# A nanobody against a Streptomyces DUF6262 family protein

The target is a DUF6262 family protein from Streptomyces, possibly a single domain of it.

Target sequence: MTSSSQRTAQALRARSQRTEAGLVRIKSVVDQLAKSGAPITVAAVARQADVSRTFLYEHAEARNLVAEAILRARGLRARTDQPSTTRWRRPGVNAHSTPRRP

Starting nanobody, numbered sequentially along the chain: QVQLVETGGGLVQPGGSLKLSCAASGSTSGILIMGWYRQAPGKQRELVATMSENGYTYSEDSVKGRFTISRDNAKNTVYLQMNSLKPEDTAVYYCNALVFPGDFIDYWGQGTQVTVSS

Predicted complex (target, then binder):
Amino acid sequence: MTSSSQRTAQALRARSQRTEAGLVRIKSVVDQLAKSGAPITVAAVARQADVSRTFLYEHAEARNLVAEAILRARGLRARTDQPSTTRWRRPGVNAHSTPRRP
Amino acid sequence: QVQLVETGGGLVQPGGSLKLSCAASGSTSGILIMGWYRQAPGKQRELVATMSENGYTYSEDSVKGRFTISRDNAKNTVYLQMNSLKPEDTAVYYCNALVFPGDFIDYWGQGTQVTVSS
């Protein structure tokens, strides 16, 4: 067994873990921005979630999280006198990239 | 740049139906969300229904069960099927696209009038 093959496998696992961590940070940041009414921009997300702009280009899950938050912010802004929630629905699709909301 | 063209508006009786279409052209590969907004006279523009690039949909509570957003196979045209129309649905309906490359930028169509009147 070569230690090079083991080091390559460990590097791939570490990259996958960093990707998941980046998605978690993005989710937290965009949810906070949407709730506060602050603009959701590429610069704000990249800075506050500590991810690169390239990360947003490379990961559709990241873009989906941002898009969903933008939609929530627009829904909240359009109904400022009614704090009732607008539920986001997903017709029978995998929940990995888009968490279900209560 | 993205260009959006709406069609399908018109005059319809209460309880009737219309189907709106919005065709996107230009740099469409970056579109994250397409959808419909509406603006009645003297009111703010409000979100009606949207669809994300991976197929998630959202509809405002007041139109749920009556309006359905869908899209063609090429994902460049979105439709709004509007059933059980009411006078309060009277508005100009605007197509919107949210585009990613660069910053998150909105593009808007010129709008199509929907009038629900007896």

All structures and binding effects here are computed predictions, not measurements.

## CDR3 and the surface around target V42

The first candidate combines G30N in CDR1 with F100I in CDR3, and its predicted affinity rises. The binder's F100 lay against target V42, L56, Y57 and R63, whereas the smaller isoleucine keeps only V42 and Y57. N30 grazes target R63, where glycine had no steady contact. The pose shifts, bringing binder I33 onto target I70, binder Y58 onto target G75 and binder F104 onto target I40. Less bulk at position 100 may let the rest of the nanobody settle, though neither substitution is tested alone. Both carry into the running best.

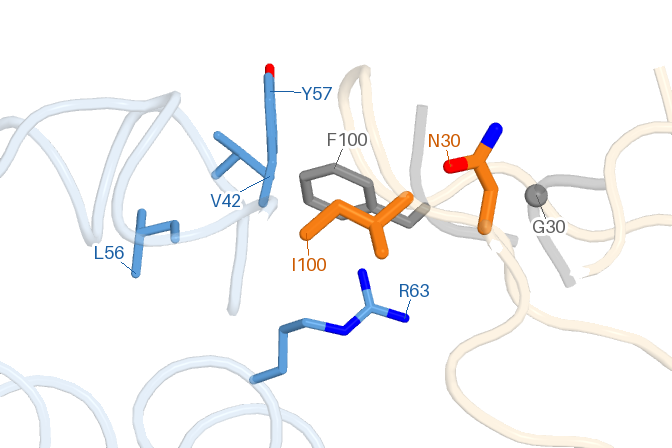
F100I and G30N near target V42, L56, Y57 and R63, with old side chains in gray, new ones in orange and target residues in blue. Throughout, dashed lines are the polar contacts of just the one model drawn; the discussion ignores those that don't recur across predictions.

With D103Y and D106Y, both in CDR3, the candidate scores far below the running best. Binder D103 hydrogen-bonded to the backbone of target V42 and A43, and binder D106 formed a salt bridge with target R74. Tyrosine is bulkier and has no negative charge to offer either site. The model cannot place this variant reliably, so losing these polar anchors is a plausible cause, not an observed one.

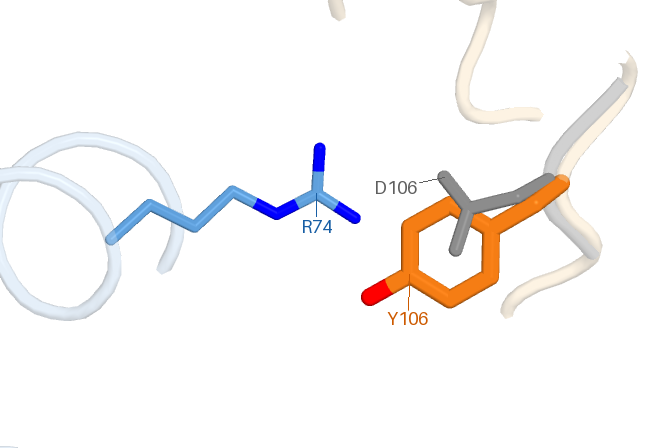
D106Y beside target R74, with the variant laid onto the earlier design's pose.

Next come I100V and D103P, and predicted affinity falls sharply. In a shifted pose, the shorter valine still meets target Y57 but loses V42. Proline has no side-chain acceptor to replace the aspartate's hydrogen bonds, and it makes no lasting contact. Both substitutions therefore give up a hold on target V42, which suggests that this spot helps anchor CDR3.

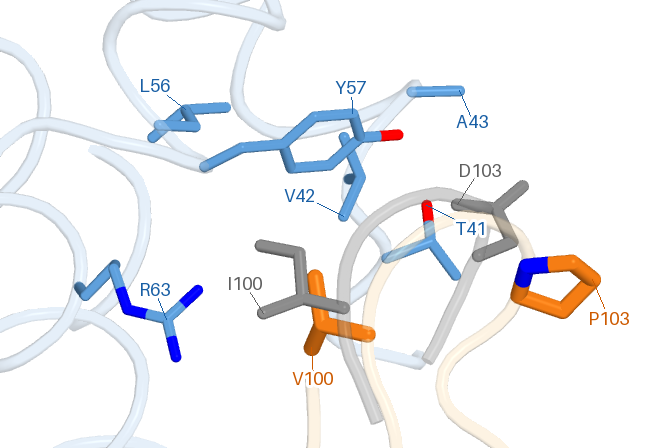
I100V and D103P with target T41, V42, A43, L56, Y57 and R63.

## CDR1, CDR2 and the helix beginning near target R63

Substituting E53I and N54G in CDR2 increases predicted affinity. The binder gives up a salt bridge from E53 to target R63 and a hydrogen bond from N54 to target N64. I53 only brushes R63 and N64, and G54 brushes N64. As the pose moves, binder L32 leaves target A67, while binder R45, L47 and L98 gain contacts with target W88, A78 and R74, respectively. Exposed polar pairs compete with water, so trading them for broader packing may be worthwhile. This candidate becomes the running best.

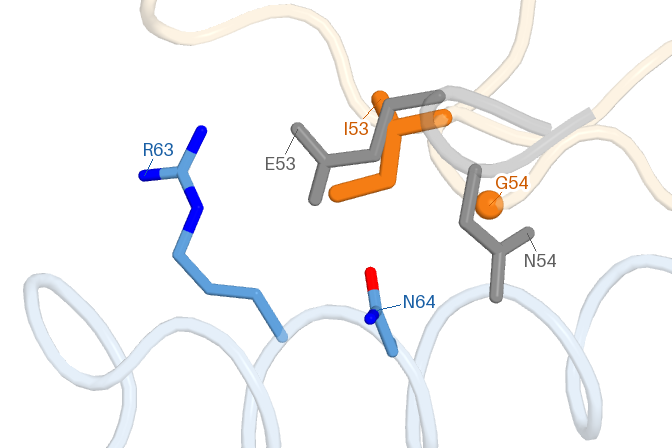
E53I and N54G near target R63 and N64, with the old binder laid onto the new pose.

A candidate carrying I33P and G54L scores far below the running best. Binder I33, in CDR1, covered target A67, I70 and L71, a nonpolar strip along the helix that suits a branched hydrocarbon side chain. Proline shortens that reach and constrains the backbone, while leucine adds bulk near target N64. Either could be responsible, and no dependable pose emerges to distinguish them.

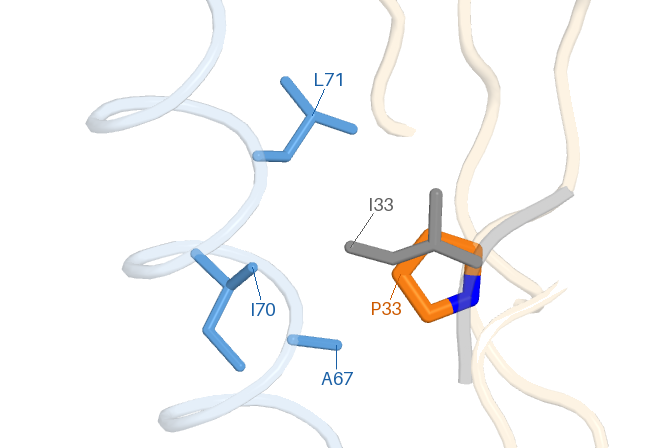
I33P against target A67, I70 and L71, with the variant laid onto the earlier design's pose.

## The nonpolar surface around target I70 and L71

Predicted affinity decreases steeply with Y58W in CDR2 and F104V in CDR3. Binder F104 spanned target I40, T41, V42, V66 and I70, a largely nonpolar patch that valine is probably too small to cover. Binder Y58 rested on target L71, G75 and R79, where tryptophan would need more room. These remain inferences, because the variant's placement is uncertain.

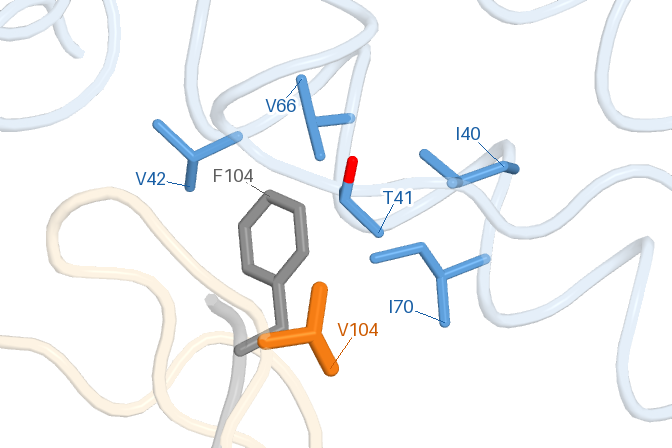
F104V with target I40, T41, V42, V66 and I70, the variant laid onto the earlier design's pose.

The CDR2 pair T50Q and Y58R scores below the running best. Q50 touches target L71, as threonine did, but R58 keeps only L71 and loses G75 and R79. A flat ring may suit the opening left by a helix glycine better than a flexible, positive side chain near another arginine. The shifted pose adds a salt bridge from binder D61 to target R79, but loses binder R45's contact with target W88 and binder N96's hydrogen bond to target R74.

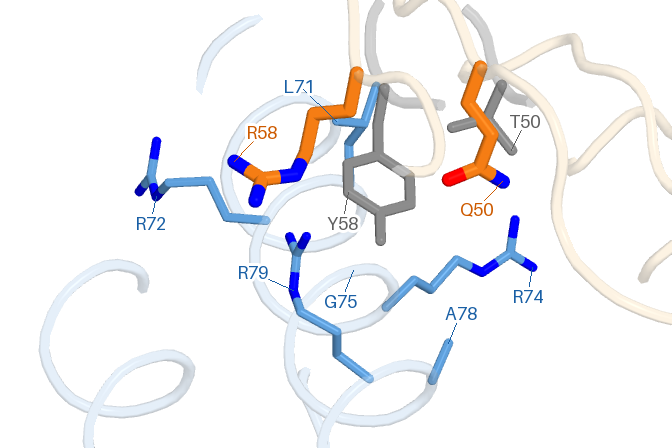
Y58R and T50Q with target L71, R72, R74, G75, A78 and R79.

When L32K in CDR1 joins L98F in CDR3, predicted affinity falls a long way. Binder L32 leaned on target R63, and lysine would bring a positive charge beside that arginine. Binder L98 sat against target I70 and R74, where a rigid ring may fit poorly. Repulsion and crowding are both reasonable guesses, but the model finds no convincing binding arrangement.

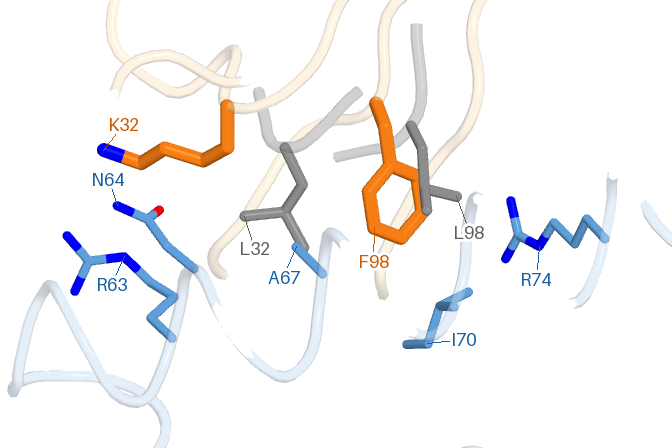
L98F and L32K with target R63, N64, A67, I70 and R74.

T50H and I105H leave predicted affinity about unchanged. Binder H50 keeps the contact with target L71, adds a hydrogen bond to its backbone and reaches target R74. In CDR3, H105 loses isoleucine's faint contacts with target N94, A95 and H96. The pose shifts: binder G102 gains a backbone hydrogen bond to target Y57, but binder Y58 leaves target L71 and binder N96 loses its bond to target R74. Gains and losses seem to cancel, and the running best stays as it is.

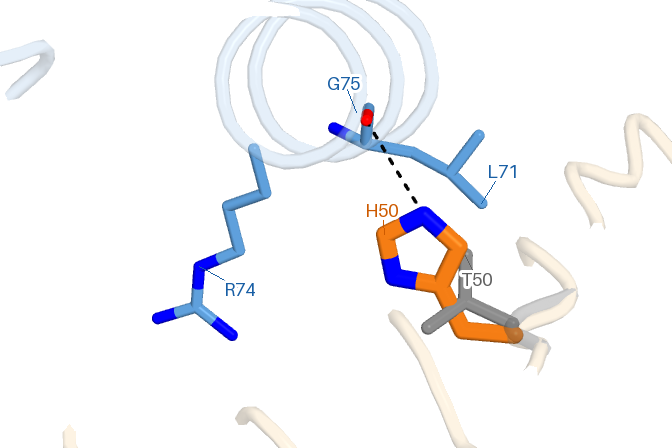
T50H with target L71, R74 and G75, the old binder laid onto the new pose.

## The charged residues along the target helix

The candidate with Y56L and D106F scores well below the running best, by a large margin. Binder Y56, in CDR2, lay against target E68, and leucine offers that acidic residue nothing polar. Phenylalanine at 106 cannot make the salt bridge to target R74. The predicted pose is unreliable, as it was when tyrosine replaced D106, which hints that the charge matters.

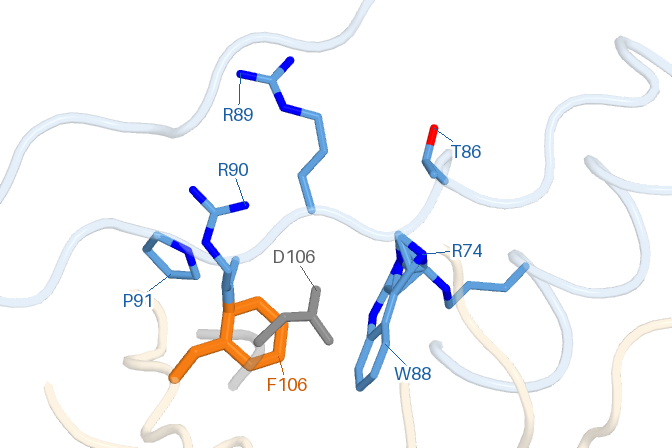
D106F with target R74, T86, W88, R89, R90 and P91.

L32Y together with Y56F brings a large decrease in predicted affinity. Tyrosine puts a broad ring where binder L32 met target R63, and phenylalanine removes the hydroxyl from the binder ring beside target E68. The substitutions look mild, yet the model cannot settle on a complex, and the earlier contacts do not explain a fall of this size.

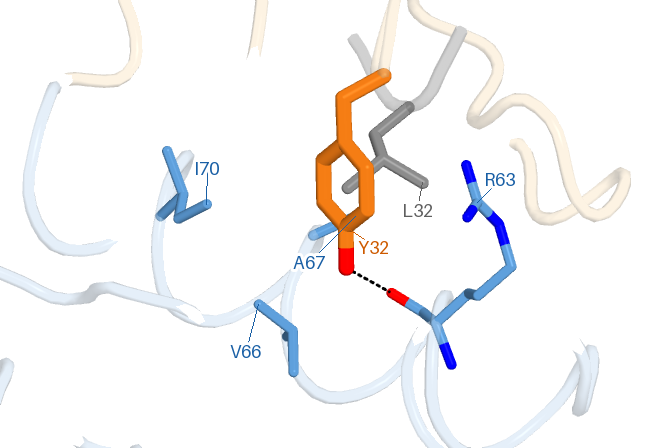
L32Y with target R63, V66, A67 and I70.

For I105T and D106P, predicted affinity again falls sharply. Binder I105 had only glancing contacts near the target's C-terminus, and its replacement was tolerated in the candidate with T50H. Suspicion therefore rests more on proline, which removes the charge facing target R74 and restricts the CDR3 backbone. No trustworthy pose is available to confirm this.

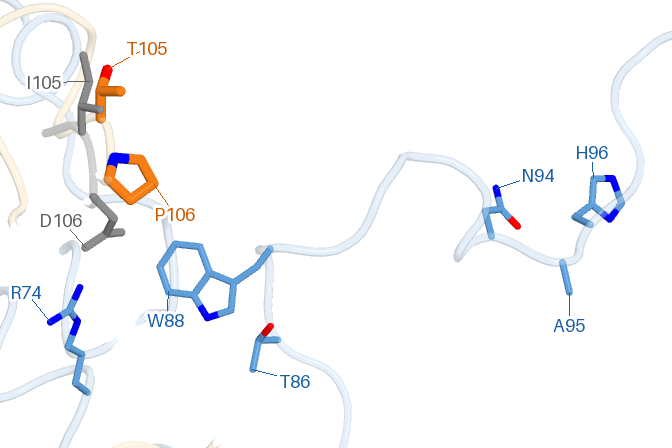
D106P and I105T with target R74, T86, W88, N94, A95 and H96.

Pairing N30D with L98Y gives a candidate that scores far below the running best. Aspartate might seem a natural partner for target R63, which binder N30 grazed, but the complex is too uncertain to show any such pairing. Both aromatic replacements for binder L98 accompany large falls, suggesting limited room at target I70 and R74, although each comes with another substitution.

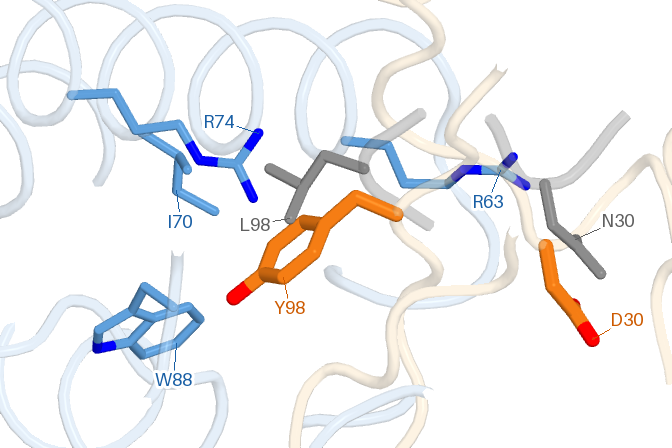
L98Y and N30D with target R63, I70, R74 and W88.

Predicted affinity decreases with S29D and N30R in CDR1. Binder S29 hydrogen-bonded through its backbone to target R63, whereas D29 has no persistent contact despite its complementary charge. R30 leaves R63 and skims target Y57. Binder L32 regains target A67 in the shifted pose, apparently too little to make up for the loop's looser hold on R63.

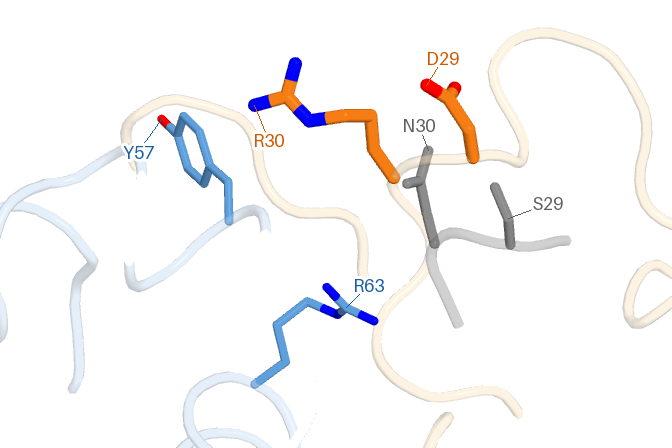
S29D and N30R near target Y57 and R63.

Y56K in CDR2 and P101R in CDR3 make a candidate that scores above the running best. K56 lies against target E68, as tyrosine did, and its charge may suit that glutamate, though no salt bridge is modelled. R101 gives up proline's contact with target Y57. The pose shifts, adding a hydrogen bond from binder N30 to target R63, a backbone hydrogen bond from binder G102 to target Y57, and a salt bridge from binder D61 to target R79. Binder N96 loses its bond to target R74. Removing proline may free CDR3 to adjust, but the credit cannot be divided. Both substitutions enter the running best.

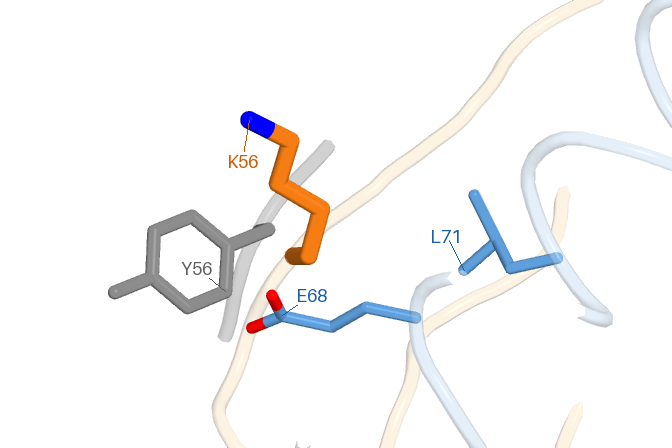
Y56K with target E68 and L71.

With I33L and N96Y, predicted affinity falls steeply. Binder L33 keeps target A67 and L71 but loses I70, so branching may matter even between isomers. At the base of CDR3, Y96 hydrogen-bonds to target R74, which asparagine only grazed. Binder T50 gains target L71 as the pose moves, but binder S29 and N30 lose their bonds to target R63, and binder L47 leaves target R74. The new bond seems a poor exchange for these losses.

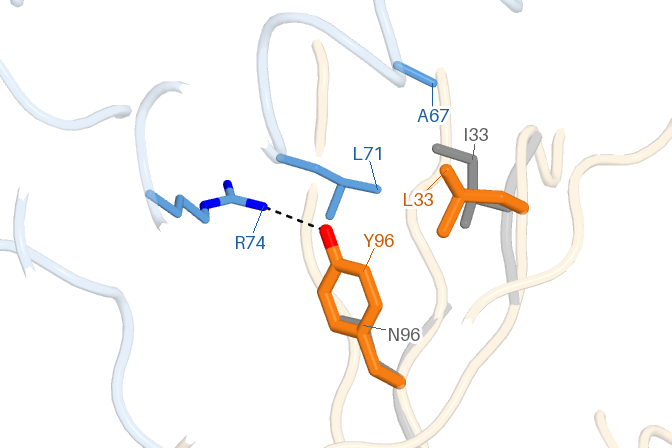
I33L and N96Y with target A67, L71 and R74, the old binder laid onto the new pose.

## The whole interface

The best design overall carries G30N, E53I, N54G, Y56K, F100I and P101R. It scores far above the starting nanobody, and its interface is predicted with confidence.

Final sequence: QVQLVETGGGLVQPGGSLKLSCAASGSTSNILIMGWYRQAPGKQRELVATMSIGGKTYSEDSVKGRFTISRDNAKNTVYLQMNSLKPEDTAVYYCNALVIRGDFIDYWGQGTQVTVSS

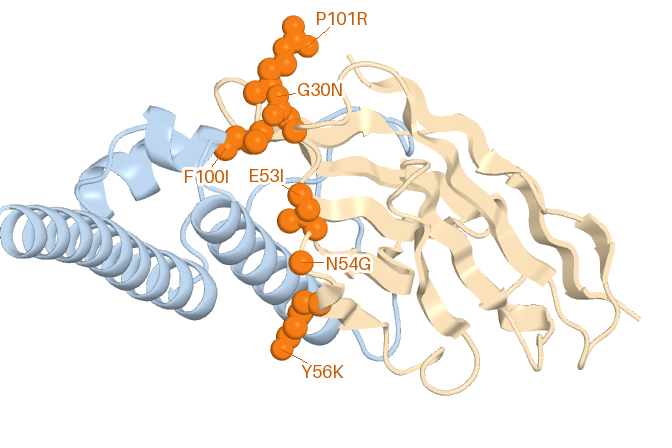
The final complex, with the target in pale blue, the binder in pale orange and side chains that differ from the start as orange spheres.

Because substitutions come in pairs, preferences at single positions are inferences. The predictions favor a nonpolar center fitted to target V42 and the helix face of V66, A67, I70 and L71. On the binder, that means isoleucine at 33 and 100, leucine at 98, a large ring at 104 and tyrosine at 58, over target L71 and G75. Framework R45 and L47 extend the contact to target W88 and A78.

Around this center, the predictions favor aspartates at binder 103 and 106, facing the backbone of target V42 and the charge of target R74. Binder S29, N30 and L32 hold target R63, binder K56 meets target E68, and binder D61 pairs with target R79. Near target N64, binder I53 and G54 are preferred together over the original polar pair.

The changes to avoid, by these predictions, are removing either CDR3 aspartate, shrinking F104, replacing I33 or L32, and putting rings at 98. An added hydrogen bond or salt bridge is no guarantee of higher predicted affinity when the pose moves and gives up contacts elsewhere.